# Fitting a nanobody to an ESAT-6-like protein

The starting design is a 124-residue nanobody that lies across the helices of an ESAT-6-like protein from Nocardia.

Target: MGEVEGDAAESSDSGGVVEVAPDAVRAVARLISQAGTELRSALESVSGEVKSLLESGWSGPAATRFTRGWTETRDSGAEILSALTDLAEALRRAAGVYESTEDTSTTQFNSLKL

Starting nanobody: EVQLVESGGGLVRAGGSLRLSCAASLRTDSFLISIMGWFRQDPGKEREFVAAISSSGRRTSYPDSVKGRFTISKDNARNAVYLQMNNLKPEDTAVYYCAVRAISPDTFSPKVYWGQGTQVTVSS

Here is the predicted structure of the unmutated complex.
Amino acid sequence: MGEVEGDAAESSDSGGVVEVAPDAVRAVARLISQAGTELRSALESVSGEVKSLLESGWSGPAATRFTRGWTETRDSGAEILSALTDLAEALRRAAGVYESTEDTSTTQFNSLKL
Amino acid sequence: EVQLVESGGGLVRAGGSLRLSCAASLRTDSFLISIMGWFRQDPGKEREFVAAISSSGRRTSYPDSVKGRFTISKDNARNAVYLQMNNLKPEDTAVYYCAVRAISPDTFSPKVYWGQGTQVTVSS
């Protein structure tokens, strides 16, 4: 299939490297990154409160169940944060901002999804 | 800082089994680990992905070269990850590295942290 590199000679629209569409995609990537920052702050704040609660001497079956539930929540939050970062990177790559510098051996490791 | 300590490597005959362990020691409670796993590398070759598990334990991934023979698991309470290697072949001989993908308290972007490696040698 031929390229749509311009109608007259090869003055293709080159939309993928032209600034207009990439700026909008970069803006969305920034919003996703900001959401990740906010989620991280919330997880850290709750982690501090949970640590204080468990250090107060609370123990027994209810405390054990709570600790398990909190651990699952924190681990899932970490996975969400990682996914938000990967999504933002994918958007920046689509906008032509940069190419990934990771080697191929880590790609499958880093792409493990929720 | 994340410190990873591997153990369980050694010499085994083809067809045998080994279980690798890796303990992650976190400098602060603020590190958020999202993925744990194993890589391996022969001298002079590129590092090869071997296994990964999500921090929740819900998802795992393996390359075709080890699928069905290797099983990754984790200990939710200890930030530890294990690799059960069965039906070992001479081609599995390599230095095996533990890896975690984590977000530190000082960065937004996840990074991969590496252990120092443990030798696995499979004799024919």
């Amino acid at each position: 299939m031929g390229e749509v590199e311009g109608d007259a000679a090869e003055s293709s629209d080159s939309g993928g490297v032209v600034e207009v569409a990439p700026d909008a995609v970069r803006a969305v990537a920034r919003l996703i990154s900001q959401a990740g920052t906010e989620l991280r702050s919330a997880l850290e704040s709750v982690s501090g409160e949970v640590k204080s609660l468990l250090e107060s001497g609370w123990s027994g079956p209810a405390a054990t169940r709570f600790t398990r539930g909190w651990t699952e929540t924190r681990d899932s939050g970490a996975e969400i944060l990682s996914a938000l970062t990967d999504l933002a990177e994918a958007l920046r790559r689509a906008a032509g901002v940069y190419e990934s510098t990771e080697d191929t051996s880590t790609t499958q490791f880093n792409s493990l999804k929720l | 800082e994340v410190q990873l300590v591997e153990s369980g490597g050694g010499l085994v005959r083809a067809g045998g089994s080994l279980r690798l362990s890796c303990a992650a020691s976190l400098r602060t409670d603020s590190f958020l680990i999202s993925i744990m796993g194993w890589f391996r590398q022969d001298p002079g070759k590129e590092r090869e992905f071997v296994a990964a598990i999500s921090s929740s334990g819900r998802r795992t991934s393996y390359p075709d070269s080890v699928k069905g023979r290797f099983t990754i698991s984790k200990d939710n309470a200890r930030n530890a990850v294990y690799l059960q290697m069965n039906n070992l072949k001479p081609e599995d001989t390599a230095v095996y590295y533990c890896a975690v993908r984590a977000i530190s308290p000082d960065t937004f972007s996840p990074k991969v942290y590496w252990g120092q490696g443990t030798q696995v040698t499979v004799s024919s």

Numbering runs sequentially along each chain, not by an antibody scheme. All structures are modelled, and each mutation's effect is inferred from a computed assessment of the interface rather than measured.

The nanobody's Ile35, Phe39, Phe49 and Val112 gather around target Phe109. In CDR2, Ser55 and Ser56 hydrogen-bond to target Glu79, while in CDR3, Arg101 forms a salt bridge with target Asp86. Each step mutates the best design so far and is compared with it.

## Step 1: Asp106→Glu

Asp106→Glu improves predicted binding and is carried forward. Neither acid holds a steady contact with the target, so local chemistry does not explain the gain. The nanobody settles differently: Leu32 now packs against target Arg40 and Ser34 against target Ser82, while Phe49 leaves target Phe109.

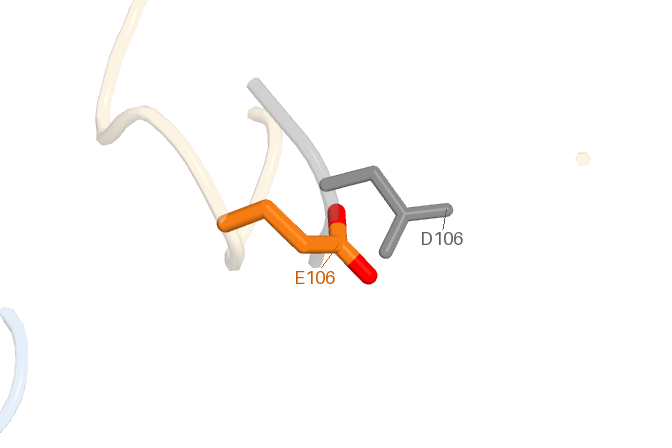
Asp106→Glu, with the old side chain gray and the new one orange; target residues, blue in these close-ups, are too distant to appear. Throughout, dashed lines are the polar contacts of just the one model drawn; the text follows the consensus of the predictions, so the two can differ.

## Step 2: Pro105→Tyr

Pro105→Tyr leaves predicted binding essentially unchanged and is set aside. Proline has no lasting contact, whereas tyrosine rests against target Arg74 and Asp75 and hydrogen-bonds to the latter. However, the pose moves and Ser56 loses its hydrogen bond to target Glu79, so gains and losses may cancel.

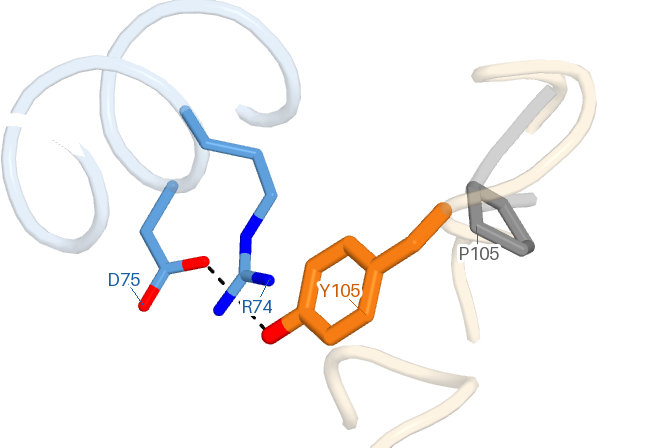
Pro105→Tyr beside target Arg74 and Asp75.

## Step 3: Ala99→Arg

With Ala99→Arg, predicted binding is far weaker, and the mutation is dropped. The small CDR3 alanine sits against target Phe109, and with arginine the model finds no reliable placement for the nanobody. A long, charged side chain probably cannot fit beside that aromatic ring.

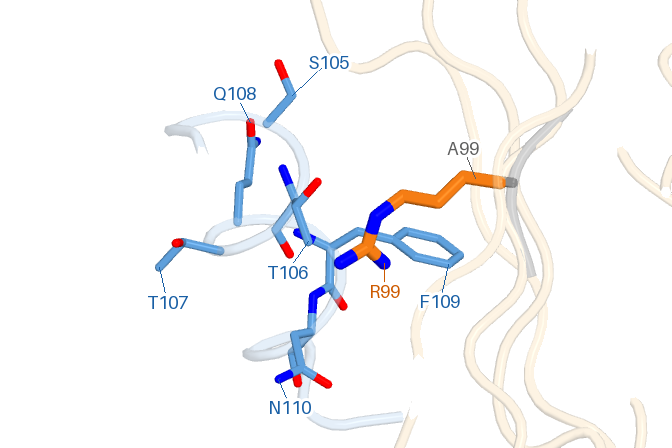
Ala99→Arg overlaid on the earlier pose, near target Ser105 through Asn110.

## Step 4: Ser34→Leu and Ser55→Arg

Together, Ser34→Leu and Ser55→Arg rank far worse and are not kept. Beforehand, Ser34 contacts target Ser82, and Ser55 only grazes target Ala78 and Glu79. Both replacements are larger and may be hard to accommodate in this arrangement, but the variant has no dependable pose and neither can be blamed individually.

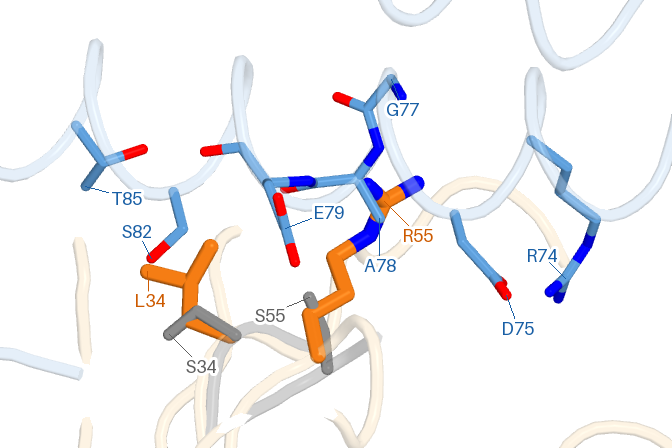
Ser34→Leu and Ser55→Arg on the earlier pose, near target Asp75, Ala78, Glu79 and Ser82.

## Step 5: Phe31→Tyr and Leu32→His

Phe31→Tyr with Leu32→His is expected to hurt binding greatly, so both are discarded. In CDR1, Phe31 lies against target Leu43 and Arg74, and Leu32 against target Arg40. The replacements add polarity, which may disturb this packing, but the variant's placement is too uncertain to tell.

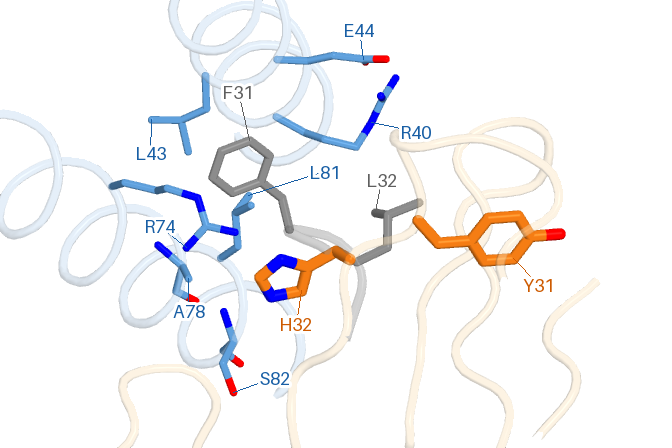
Phe31→Tyr and Leu32→His on the earlier pose, near target Arg40, Leu43 and Arg74.

## Step 6: Ile53→Pro and Phe108→Ile

Predicted binding is sharply reduced by Ile53→Pro and Phe108→Ile, and the pair is dropped. Ile53 only brushes target Leu114, but Phe108 covers a broad patch including target Ser33, Leu81, Leu84 and Thr85. No convincing complex emerges. Losing the ring could be responsible, as could proline straining the CDR2 backbone.

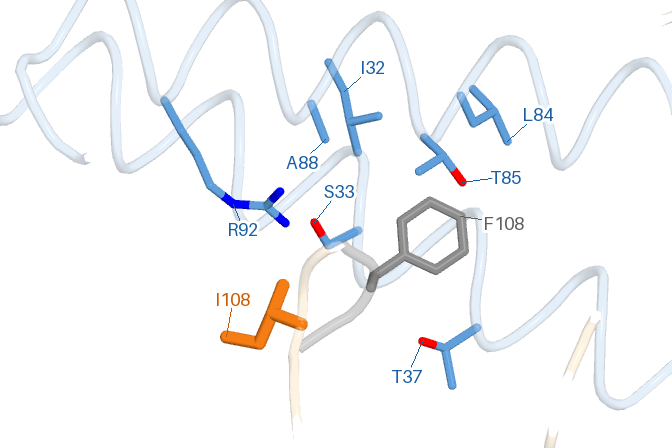
Phe108→Ile on the earlier pose, near target Ser33, Leu84, Thr85 and Arg92.

## Step 7: Ser34→Leu and Pro105→Tyr

Ser34→Leu combined with Pro105→Tyr ranks better, and both are carried forward. The nanobody repositions, and Tyr105 packs against and hydrogen-bonds to both target Arg74 and Asp75, where proline held nothing steadily. Leu34 merely skims target Glu79 and Ser82, the residue that serine packed against. Since tyrosine alone made no difference in step 2, leucine appears to help in its company, perhaps by influencing the pose.

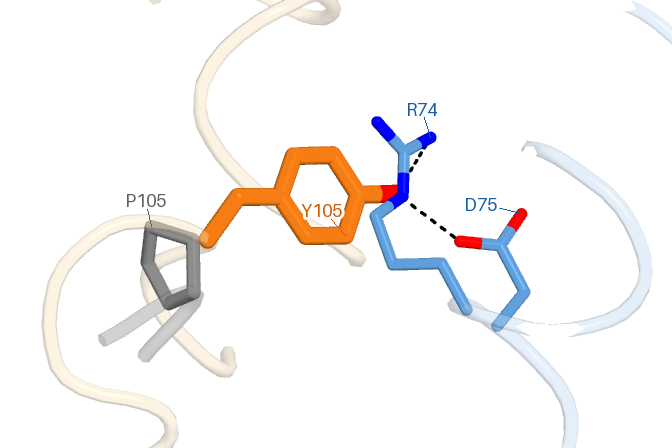
Pro105→Tyr in the double mutant, beside target Arg74 and Asp75.

## Step 8: Ile35→Leu and Ser55→Arg

Ile35→Leu and Ser55→Arg give stronger predicted binding and join the best design so far. Leu35 keeps isoleucine's contacts with target Phe109 and Leu114. Where serine had no stable partner, Arg55 forms salt bridges with target Asp75 and Glu79. Charge pairing is a plausible explanation, although the mutations are not separated. Leu34 and Arg55 fared badly together in step 4, so their value evidently depends on the surrounding sequence.

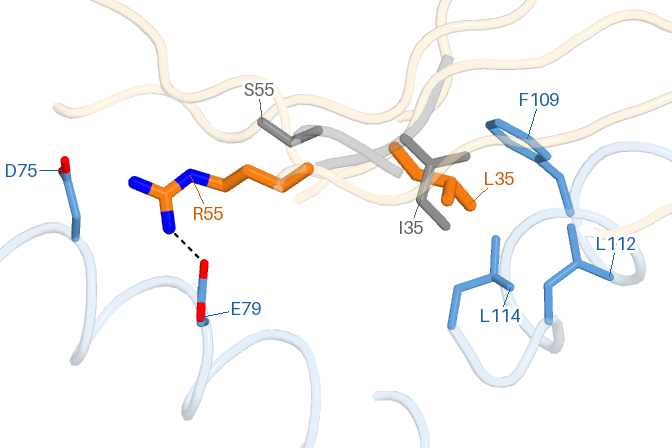
Ile35→Leu and Ser55→Arg with target Asp75, Glu79, Phe109, Leu112 and Leu114.

## Step 9: Arg55→Glu

Arg55→Glu weakens predicted binding, so arginine stays. The salt bridges to target Asp75 and Glu79 disappear, and glutamate finds no lasting partner. This single mutation supports the inference that the acidic patch prefers a positive neighbor to a negative one.

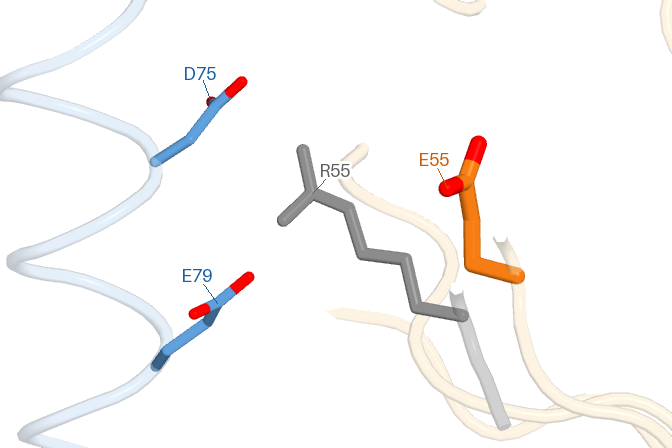
Arg55→Glu beside target Asp75 and Glu79.

## Step 10: Thr107→Ser

Thr107→Ser ranks about the same and is not adopted. Both residues make only glancing contact with target Arg40 and Glu44, so threonine's extra methyl group seems to contribute little.

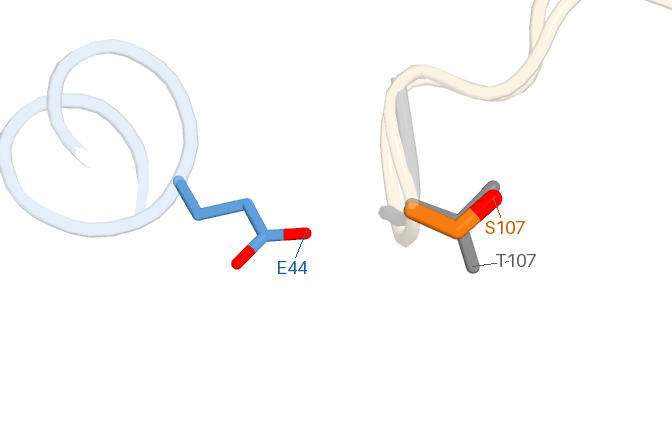
Thr107→Ser near target Glu44.

## Step 11: Leu32→Trp

Leu32→Trp greatly reduces predicted binding and is discarded. Tryptophan keeps leucine's contact with target Asp75 and also reaches target Ala78. Meanwhile, Arg55 loses its salt bridge to target Glu79, and Tyr105 loses its hydrogen bond to target Arg74 and its packing on Asp75. The bulky ring probably crowds out its neighbors' more useful interactions.

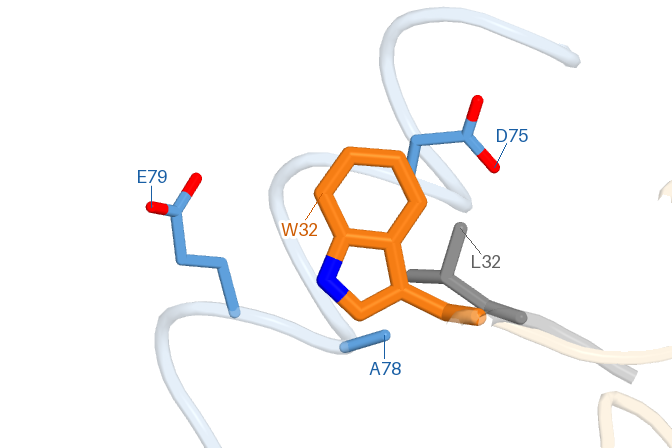
Leu32→Trp beside target Asp75, Ala78 and Glu79.

## Step 12: Tyr105→Leu and Phe108→Leu

The pair Tyr105→Leu and Phe108→Leu ranks much worse and is dropped. Tyr105 bonds to target Arg74 and Asp75, while Phe108 by now lies against target Arg40, Leu43, Glu44, Ser47 and Arg74. With both rings gone, the model cannot place the nanobody reliably. Leucine offers neither a broad flat face nor a hydroxyl, though the loss cannot be assigned to either position.

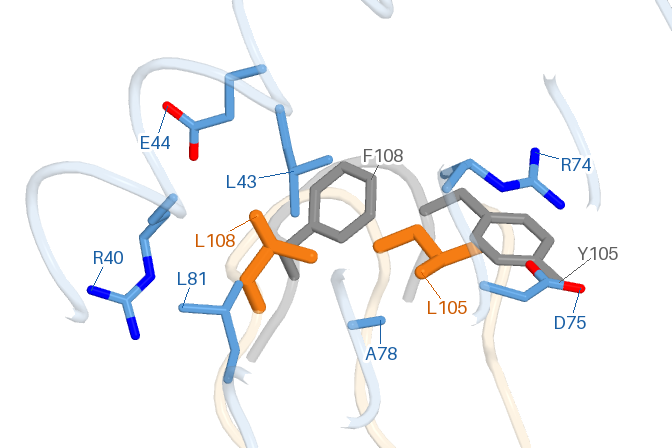
Tyr105→Leu and Phe108→Leu near target Arg40, Leu43, Glu44, Arg74 and Asp75.

## Step 13: Leu35→Ile and Tyr105→Leu

Leu35→Ile with Tyr105→Leu is expected to hurt binding, and neither is kept. Ile35 retains target Phe109 but trades Leu114 for Asn110 and Leu112. Leu105 still touches target Arg74 but cannot make tyrosine's hydrogen bonds. Either could contribute. The milder decline than in step 12 hints that Phe108 matters, although position 35 also differs.

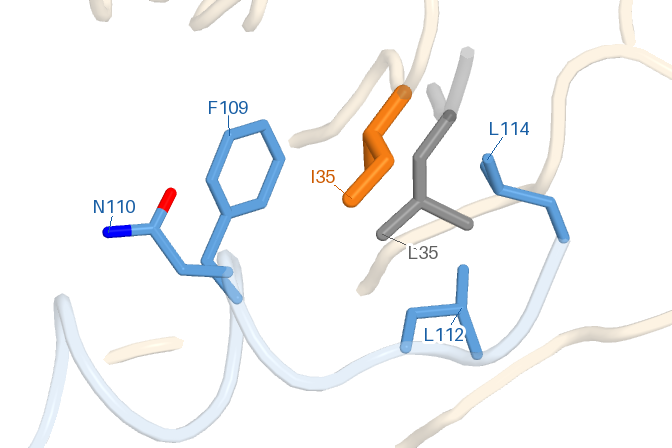
Leu35→Ile beside target Phe109, Asn110, Leu112 and Leu114.

## Step 14: Ser61→Trp

Ser61→Trp strengthens predicted binding and is carried forward. The CDR2 serine hardly reaches target Leu112 and Leu114. Tryptophan packs against target Leu112 and Lys113 and hydrogen-bonds to the Leu112 backbone. Its broad ring and NH donor appear to suit this end of the target, outweighing the contacts with target Leu114 that Leu35 and Arg59 give up.

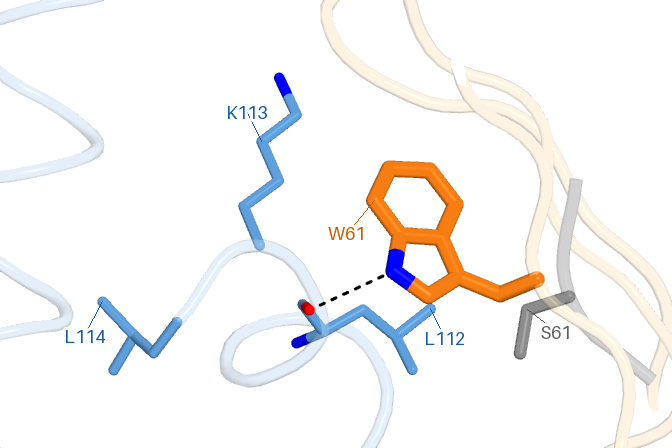
Ser61→Trp beside target Leu112, Lys113 and Leu114.

## Step 15: Gly37→Val

Predicted binding is much weaker with Gly37→Val, so glycine remains. Glycine lightly touches target Phe109, whereas valine meets target Leu112 and the pose shifts. Framework residues Phe39 and Arg47 lose target Ser105, and Phe49 moves from target Gln108 to Phe109. Valine likely occupies space that the target helix needs.

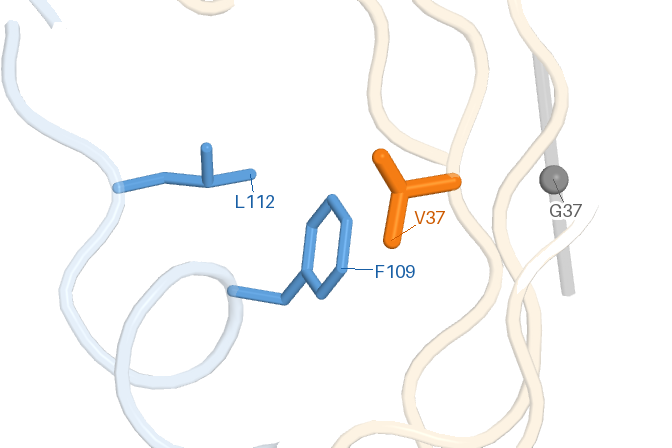
Gly37→Val near target Phe109 and Leu112.

## Step 16: Pro110→Arg

Pro110→Arg makes no appreciable difference to predicted binding and is left out. Proline simply rests on target Ser82. Arginine adds hydrogen bonds there, packing on target Thr85 and a salt bridge to target Asp86. These may be offset as Arg101 stops packing on target Asn110 and Phe108 loses its backbone hydrogen bond to target Arg40.

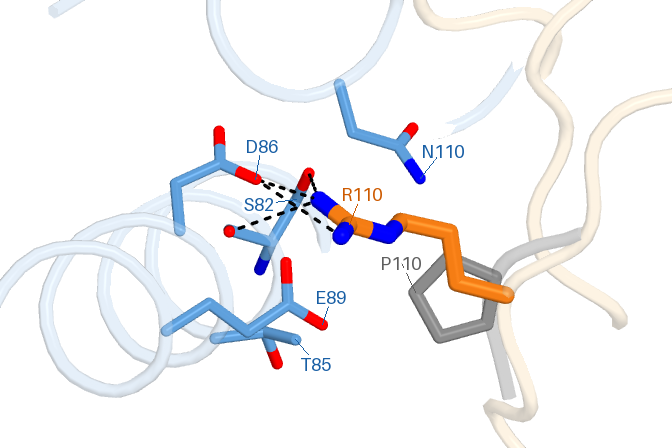
Pro110→Arg near target Ser82, Thr85 and Asp86.

## Step 17: Ser109→Glu

After Ser109→Glu, predicted binding is effectively unchanged, and serine is retained. A faint contact with target Arg40 becomes a salt bridge. Such a pair may gain little if it is exposed to water, which competes for both charges.

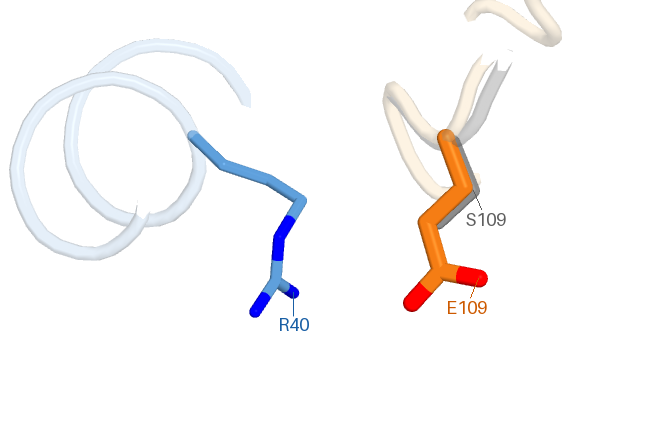
Ser109→Glu beside target Arg40.

## Step 18: Glu106→Asn

Glu106→Asn ranks about level with the best design so far and is not adopted. Both side chains scarcely reach target Glu44, suggesting that the charge here matters little in this pose.

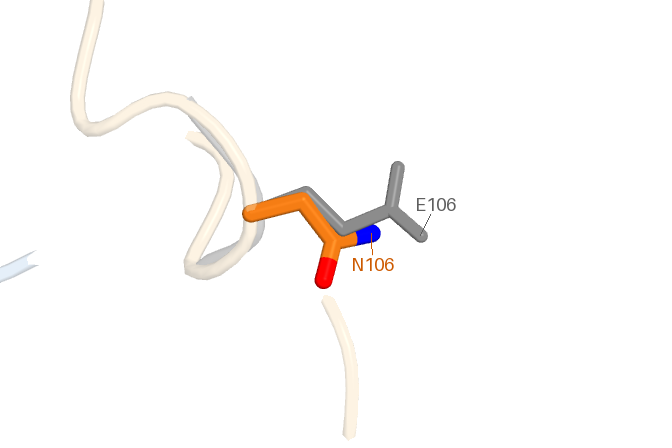
Glu106→Asn, with no target residue near enough to be drawn.

## What this target wants from a binder

The best design overall comes from step 14 and carries Ser34→Leu, Ile35→Leu, Ser55→Arg, Ser61→Trp, Pro105→Tyr and Asp106→Glu. It ranks far better than the start, and its interface is predicted with confidence.

Final nanobody: EVQLVESGGGLVRAGGSLRLSCAASLRTDSFLILLMGWFRQDPGKEREFVAAISRSGRRTWYPDSVKGRFTISKDNARNAVYLQMNNLKPEDTAVYYCAVRAISYETFSPKVYWGQGTQVTVSS

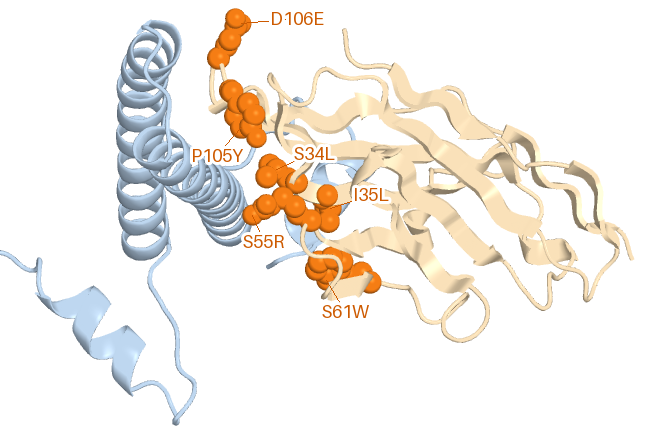
The final complex, with the target pale blue, the nanobody pale orange and the mutated side chains as orange spheres.

Around target Phe109, the predictions favor a nonpolar cradle of nanobody Leu35, Phe39 and Val112, with small residues at 37 and 99 leaving room. Nearby, a large ring with a hydrogen-bond donor, Trp61, suits target Leu112 and Lys113.

Along the target's polar helical face, they favor a positive side chain at nanobody position 55, facing Glu79, and a hydrogen-bonding aromatic at 105, facing Arg74 and Asp75. Nanobody Phe108 covers the patch around target Leu43, and Arg101 pairs with target Asp86, although neither is tested alone.

The predictions disfavor bulk at nanobody positions 32, 37 and 99, an acid at 55, and removing both rings at 105 and 108. Extra salt bridges from 109 or 110 bring no predicted benefit. A new contact is most promising where there is room for it and the neighboring interactions largely survive.